Designing a minibinder against a PadR-family regulator

Target, a PadR N-terminal domain-containing transcription regulator from Ignavibacteria: MKYLSRPEEFVLLIIYQIEGEAYGNNIRKQLTEMTGKYWSIGSVYVQLDRLENKGYVKSYTGKATAERGGRAKRCYEITKEGFERLVEIQKTNKMFWNNIPDLSFEKKK

Starting binder, 91 residues: SRAERQRELKLAAYFLFSAAAAGIESNPELRESISEAEYERLQLEAQEEFLDKLKGYIDSVSENPEDAAFLEGLYADLYADYLSNKAELDQ

Structure prediction before any mutation:
Amino acid sequence: MKYLSRPEEFVLLIIYQIEGEAYGNNIRKQLTEMTGKYWSIGSVYVQLDRLENKGYVKSYTGKATAERGGRAKRCYEITKEGFERLVEIQKTNKMFWNNIPDLSFEKKK
Amino acid sequence: SRAERQRELKLAAYFLFSAAAAGIESNPELRESISEAEYERLQLEAQEEFLDKLKGYIDSVSENPEDAAFLEGLYADLYADYLSNKAELDQ
Repeated sequence: MKYLSRPEEFVLLIIYQIEGEAYGNNIRKQLTEMTGKYWSIGSVYVQLDRLENKGYVKSYTGKATAERGGRAKRCYEITKEGFERLVEIQKTNKMFWNNIPDLSFEKKK
Repeated sequence: SRAERQRELKLAAYFLFSAAAAGIESNPELRESISEAEYERLQLEAQEEFLDKLKGYIDSVSENPEDAAFLEGLYADLYADYLSNKAELDQ
């Protein structure tokens, strides 16, 4: 079993959920939006490399678009193994959260 | 093995990339003081700086043609990503 750091888990989840092709810069923007923290493109490439080495994502040459000056870019998709790893992570998280009452910033009712 | 060596070279390059941007990520006061547009411009500048450093690193390993050729391929890929990112920002 290969463990995922929090950043690796976030990147893998984004690749799974993103509409269209996932690539370094749109993954970075989604990370920033979802965490409220700015992320560098270099950090994202480190996470993508780690995930690819673990067999959880694979890369391919994506479609060129006019917005990118007609340039193709390296894109990533989740593998079967990557999806199975997310299922395991979700199950583990549910086990921990099932024993935690609903939390809020307000006082407990 | 050759694959393991190439992965080590790629990770070294990506850590150079992360270091170029580390001041932005590690400085919460900076995050609060700049707009999203300013942050995106800084990220593009960090990509430029990284590509310059990678080019210098390729020169430093030029005596090993396999290492140099591998890193030149990586540079080409990342430069294309940079140009794509620059085009998106200039929209």

The site includes a helical stretch of the target from I41 to N53, the loop just before it, helix residues N25 and R28, and a basic loop from R68 to strand residue R74. The binder meets it mainly with helices 1, 3 and 4. Nothing here was measured: all structures and effects on binding are a model's predictions. Substitutions are always in the binder, and each mutant is made from and compared with the running best, initially the starting design.

What does G23P + Y39F do? Result: The pair is predicted to be harmless. Position 23, in helix 1, has no lasting target contact either way. In helix 3, F39 still rests against target Y38 but lacks the hydroxyl to hydrogen-bond to the W39 backbone. Neither substitution is kept.

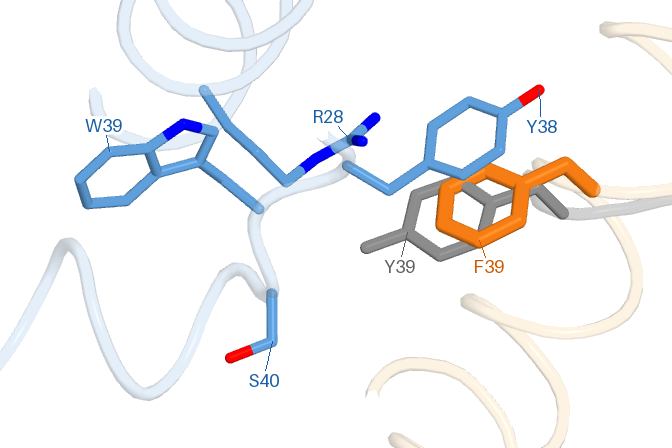
Y39F near target R28, Y38, W39 and S40, with the old side chain gray, the new one orange and target residues blue. The close-ups each come from a single predicted structure, whose polar contacts are dashed; the text counts only contacts that most of the models share.

How does A87V fare in helix 4? Result: It is predicted to bind worse. Alanine lies against target R68, whereas the mutant cannot be placed reliably. Branched valine may crowd the loop or suit the helix less well.

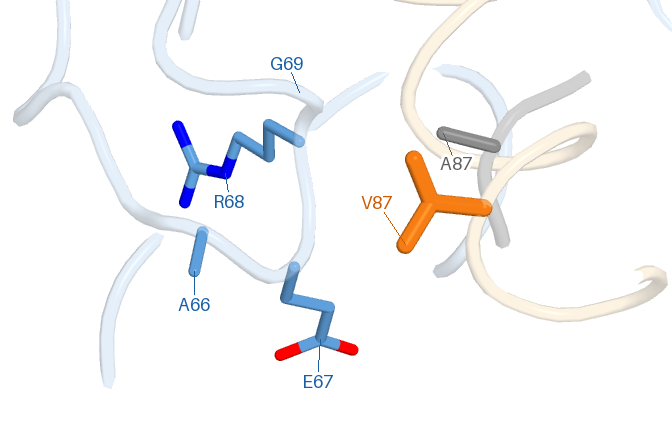
A87V beside target A66, E67, R68 and G69.

What happens with R7Y in helix 1? Result: Predicted binding is about the same. Arginine forms a salt bridge with target D49 and a hydrogen bond to N53; tyrosine simply leans on both. The charge seems dispensable, but the running best stays.

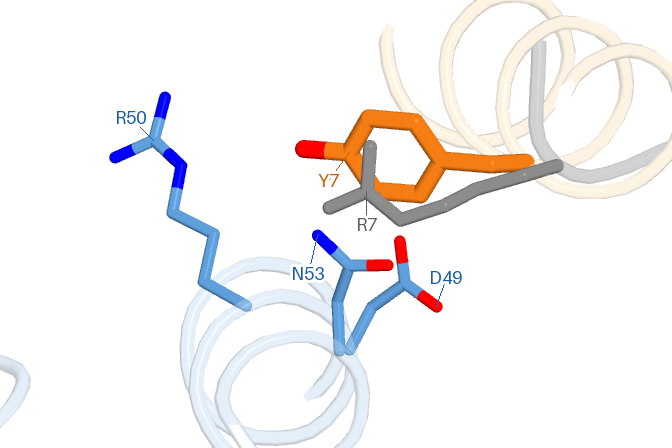
R7Y with target D49, R50 and N53.

And E88R in helix 4? Result: This is predicted to be harmful. Glutamate hydrogen-bonds to target Y23 and N25 and lies against R68. The mutant's position is uncertain, but a positive charge plausibly suits this basic neighborhood poorly.

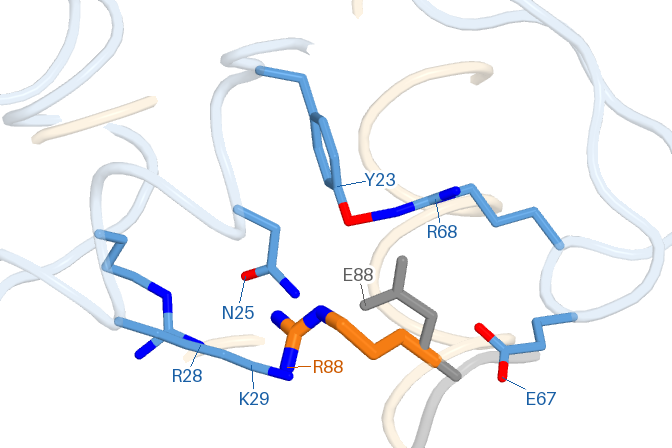
E88R laid onto the earlier pose, near target Y23, N25, K29 and R68.

What about L11M + A80N? Result: The mutant is predicted to bind better and becomes the running best. In helix 4, A80 only grazes target R71 and A72, while the amide of N80 hydrogen-bonds to the A72 backbone. In helix 1, M11 touches D49 less than leucine did, and neighboring K10 gains a salt bridge with target E52. The new bonds may explain the gain, though this mutant cannot separate the two substitutions.

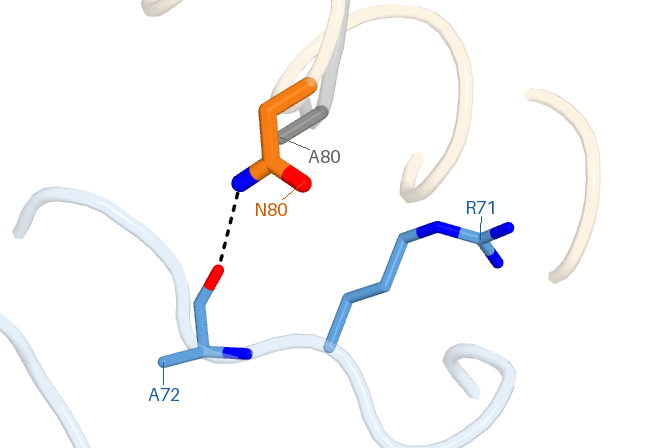
A80N beside target R71 and A72.

What comes of F15Y + L89F? Result: Binding is predicted to be far worse, with no dependable placement. F15 in helix 1 only brushes target V46 and R50, and L89 in helix 4 has no persistent contact, so the contacts do not explain the drop.

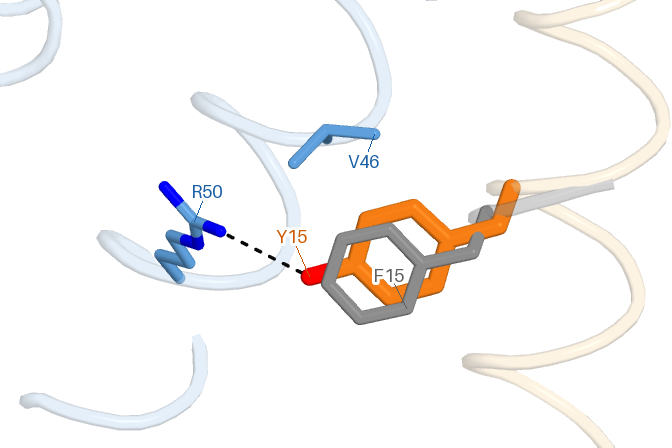
F15Y near target V46 and R50.

How does Q43Y + N85Q compare? Result: It is predicted to bind worse, and its fit is unresolved. Q43 in helix 3 sits against target S40, and N85 in helix 4 against N25. Both replacements are larger, so either might crowd its partner.

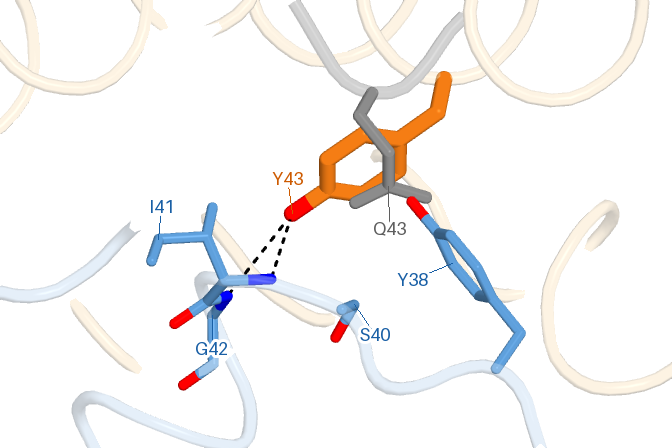
Q43Y with target Y38, S40, I41 and G42.

What is the effect of E66D in helix 4? Result: It is predicted to be harmless and is not kept. The charge is unchanged, and neither side chain holds a contact with the target.

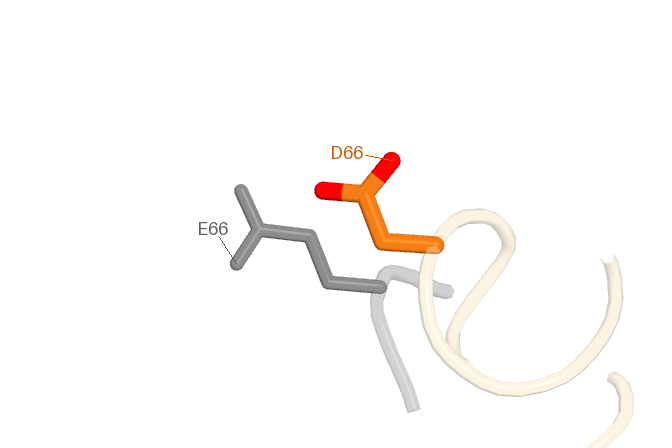
E66D, with no target residue close enough to draw.

What does D81S do, further along helix 4? Result: It is predicted to be very harmful, leaving the binding arrangement in doubt. Aspartate hydrogen-bonds to target Y45. Serine is shorter and uncharged, so it probably cannot replace a carboxylate between that tyrosine and the basic loop.

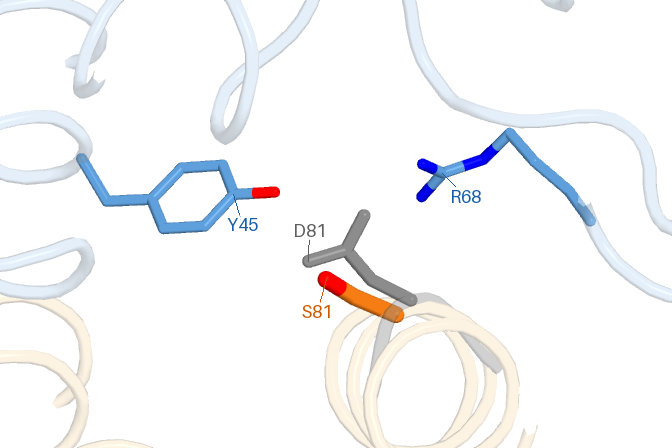
D81S laid onto the earlier pose, near target Y45 and R68.

What about M11L + A19Q, both in helix 1? Result: Predicted binding hardly changes, and neither is kept. Methionine's faint touch on target D49 disappears, and position 19 stays off the interface. Binder K10 loses its bridge to E52, while N85 gains a hydrogen bond to K73. This hints that N80 mattered more than M11 in the earlier gain, although A19Q clouds the comparison.

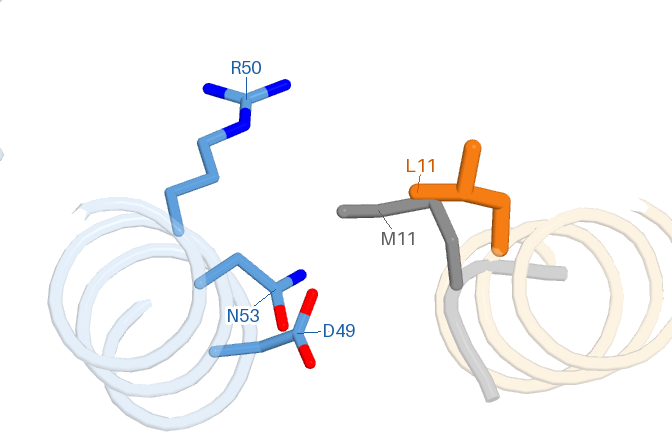
M11L near target D49, R50 and N53.

How does R7N + E88N fare? Result: It is predicted to bind far worse, without a trustworthy placement. In the running best, R7 only skims target N53, whereas E88 hydrogen-bonds to N25 and forms a salt bridge with K29. Losing that acid is the likelier cause, in line with E88R, but it is not isolated here.

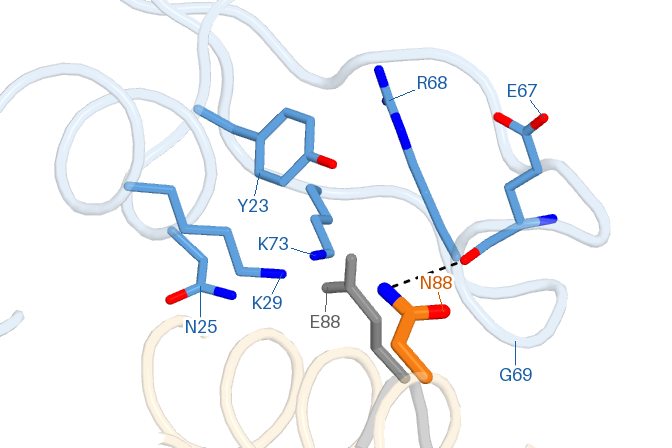
E88N among target Y23, N25, K29, R68 and K73.

What happens with E40L + D81L? Result: The pair is predicted to be very harmful, and the model cannot settle on a complex. E40 in helix 3 pairs with target R28, and D81 hydrogen-bonds to Y45. Leucine can do neither. Given D81S, losing D81 alone might suffice.

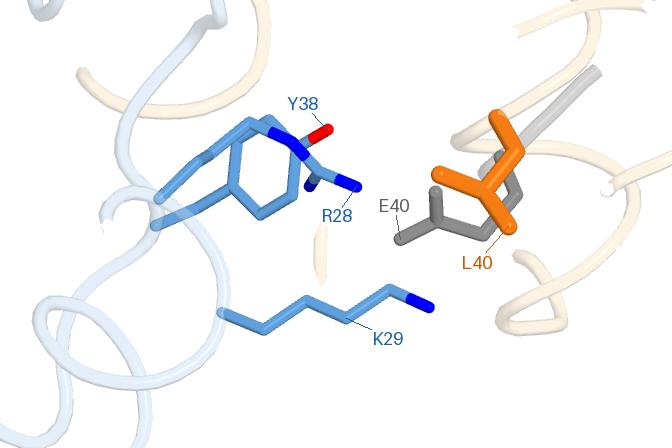
E40L laid onto the earlier pose, near target R28, K29 and Y38.

And N85Q + A87P, both in helix 4? Result: Predicted binding is far worse, with the binder's position unclear. N85 rests on target N25, and A87 lightly touches E67. Proline may distort the helix, though N85Q also appeared in an earlier unfavorable pair and could share the blame.

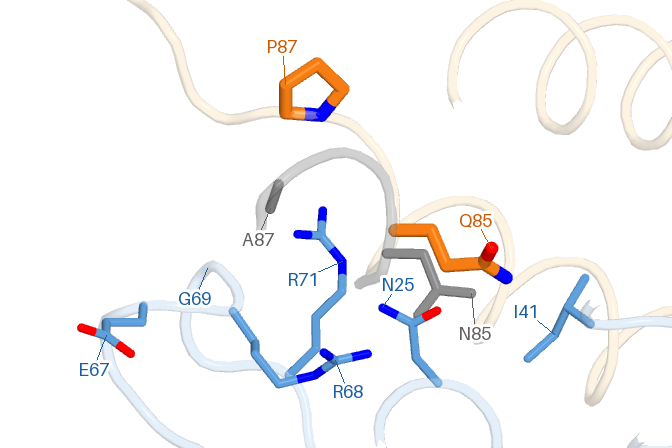
N85Q + A87P laid onto the earlier pose, near target N25, E67, R68 and R71.

What does Y39F do by itself? Result: It is predicted to be harmful. Either ring lies against target Y38, but binder E25 loses hydrogen bonds to S43 and the S40 backbone, and K10 loses its bridge to E52. The hydroxyl's value may depend on context, since removing it alongside G23P in the starting design made little difference.

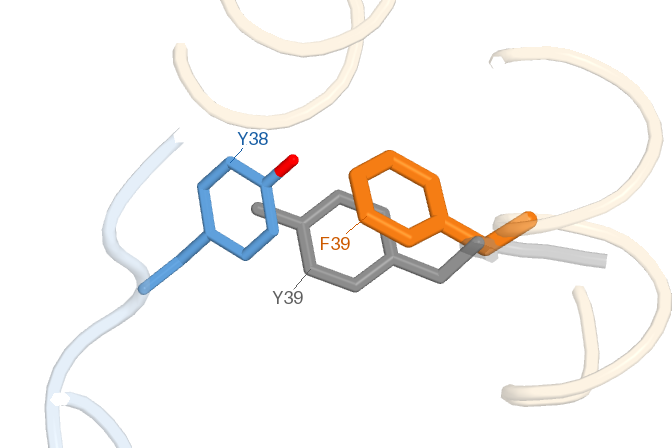
Y39F against target Y38.

What comes of A21S + N85D? Result: The pair is predicted to be helpful and becomes the running best. In helix 1, serine turns alanine's marginal contact with target S40 into a hydrogen bond. D85, about the size of asparagine, stays against N25 and adds a salt bridge with K73. Binder D81 also gains a hydrogen bond to the R74 backbone. Either substitution, or both, could be responsible.

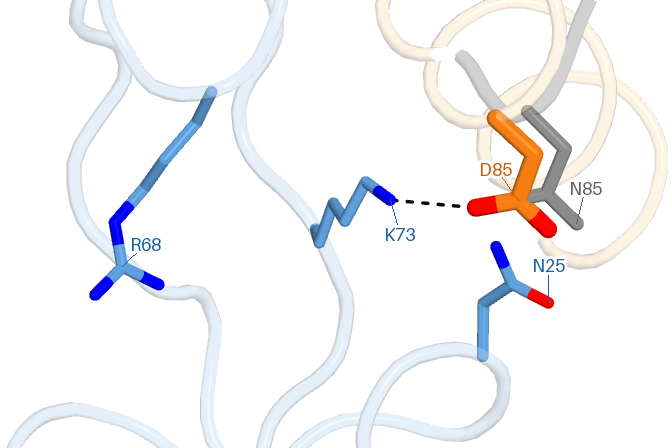
N85D with target N25, R68 and K73.

How does K10Q + E40M compare? Result: It is predicted to bind far worse, and in a different orientation. K10 in helix 1 had a salt bridge with target D49, and E40 had one with R28. Now Q10 lies against Y45 and R74 and hydrogen-bonds to Y76, while M40 rests on Y38. The two charge pairs may have helped hold the binder in register.

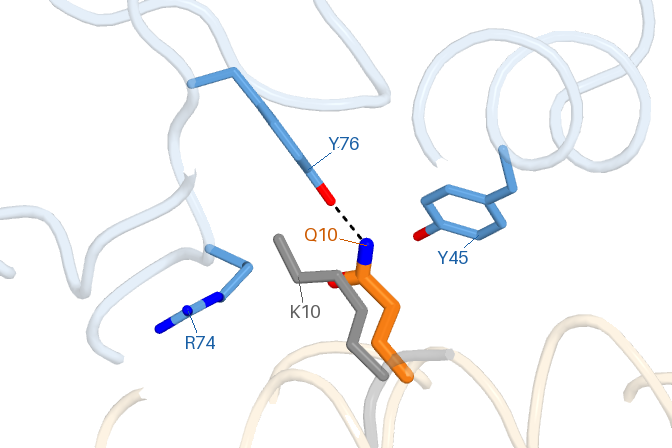
K10Q with target Y45, R74 and Y76, the old binder laid onto the new pose.

What is the effect of F17L in helix 1? Result: It is predicted to bind better and is kept. Leucine covers the same target residues as phenylalanine: I41, G42 and Y45. Binder M11 now settles against V46 and D49, and S18 takes over from S21 in hydrogen-bonding to S40. The smaller hydrophobic side chain may let helix 1 seat more snugly.

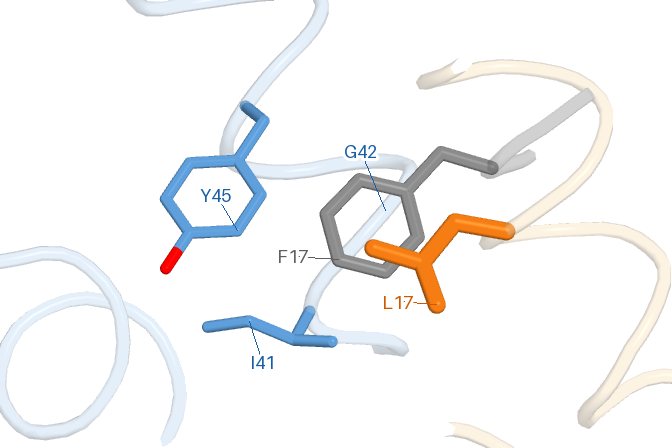
F17L against target I41, G42 and Y45.

The best design overall carries L11M + F17L + A21S + A80N + N85D. It is predicted to bind far better than the start, with a confidently modelled interface.

Final binder: SRAERQRELKMAAYFLLSAASAGIESNPELRESISEAEYERLQLEAQEEFLDKLKGYIDSVSENPEDAAFLEGLYADLYNDYLSDKAELDQ

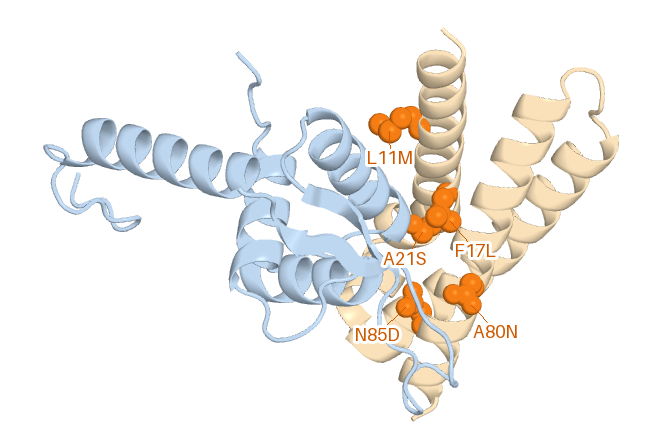
The final complex, with the target pale blue, the binder pale orange and side chains that differ from the start as orange spheres.

What does this target want from a binder? The predictions favor a hydrophobic center with polar and charged edges. Binder M11, Y14, F15, L17 and L78 cover target I41, G42, Y45 and V46, with leucine preferred to phenylalanine at 17. Y39 lies against target Y38 and is best left as tyrosine, while S18 and Q43 supply hydrogen bonds at S40 and the I41 backbone.

Around that center, the predictions favor complementary charges: binder K10 for target D49, E40 for R28 and K29, and D77, D81, D85 and E88 along the basic stretch containing R68, K73 and R74. The single substitutions support acids at 81 and 88 most directly; the case for K10, E40 and D85 rests on pairs, as does that for N80, whose amide reaches the A72 backbone.

The changes to avoid, by these predictions, are removing or reversing those charges, replacing A87 with valine or proline, and possibly enlarging positions 15, 43, 85 or 89. Positions 7, 19 and 66 appear more forgiving of the substitutions tried.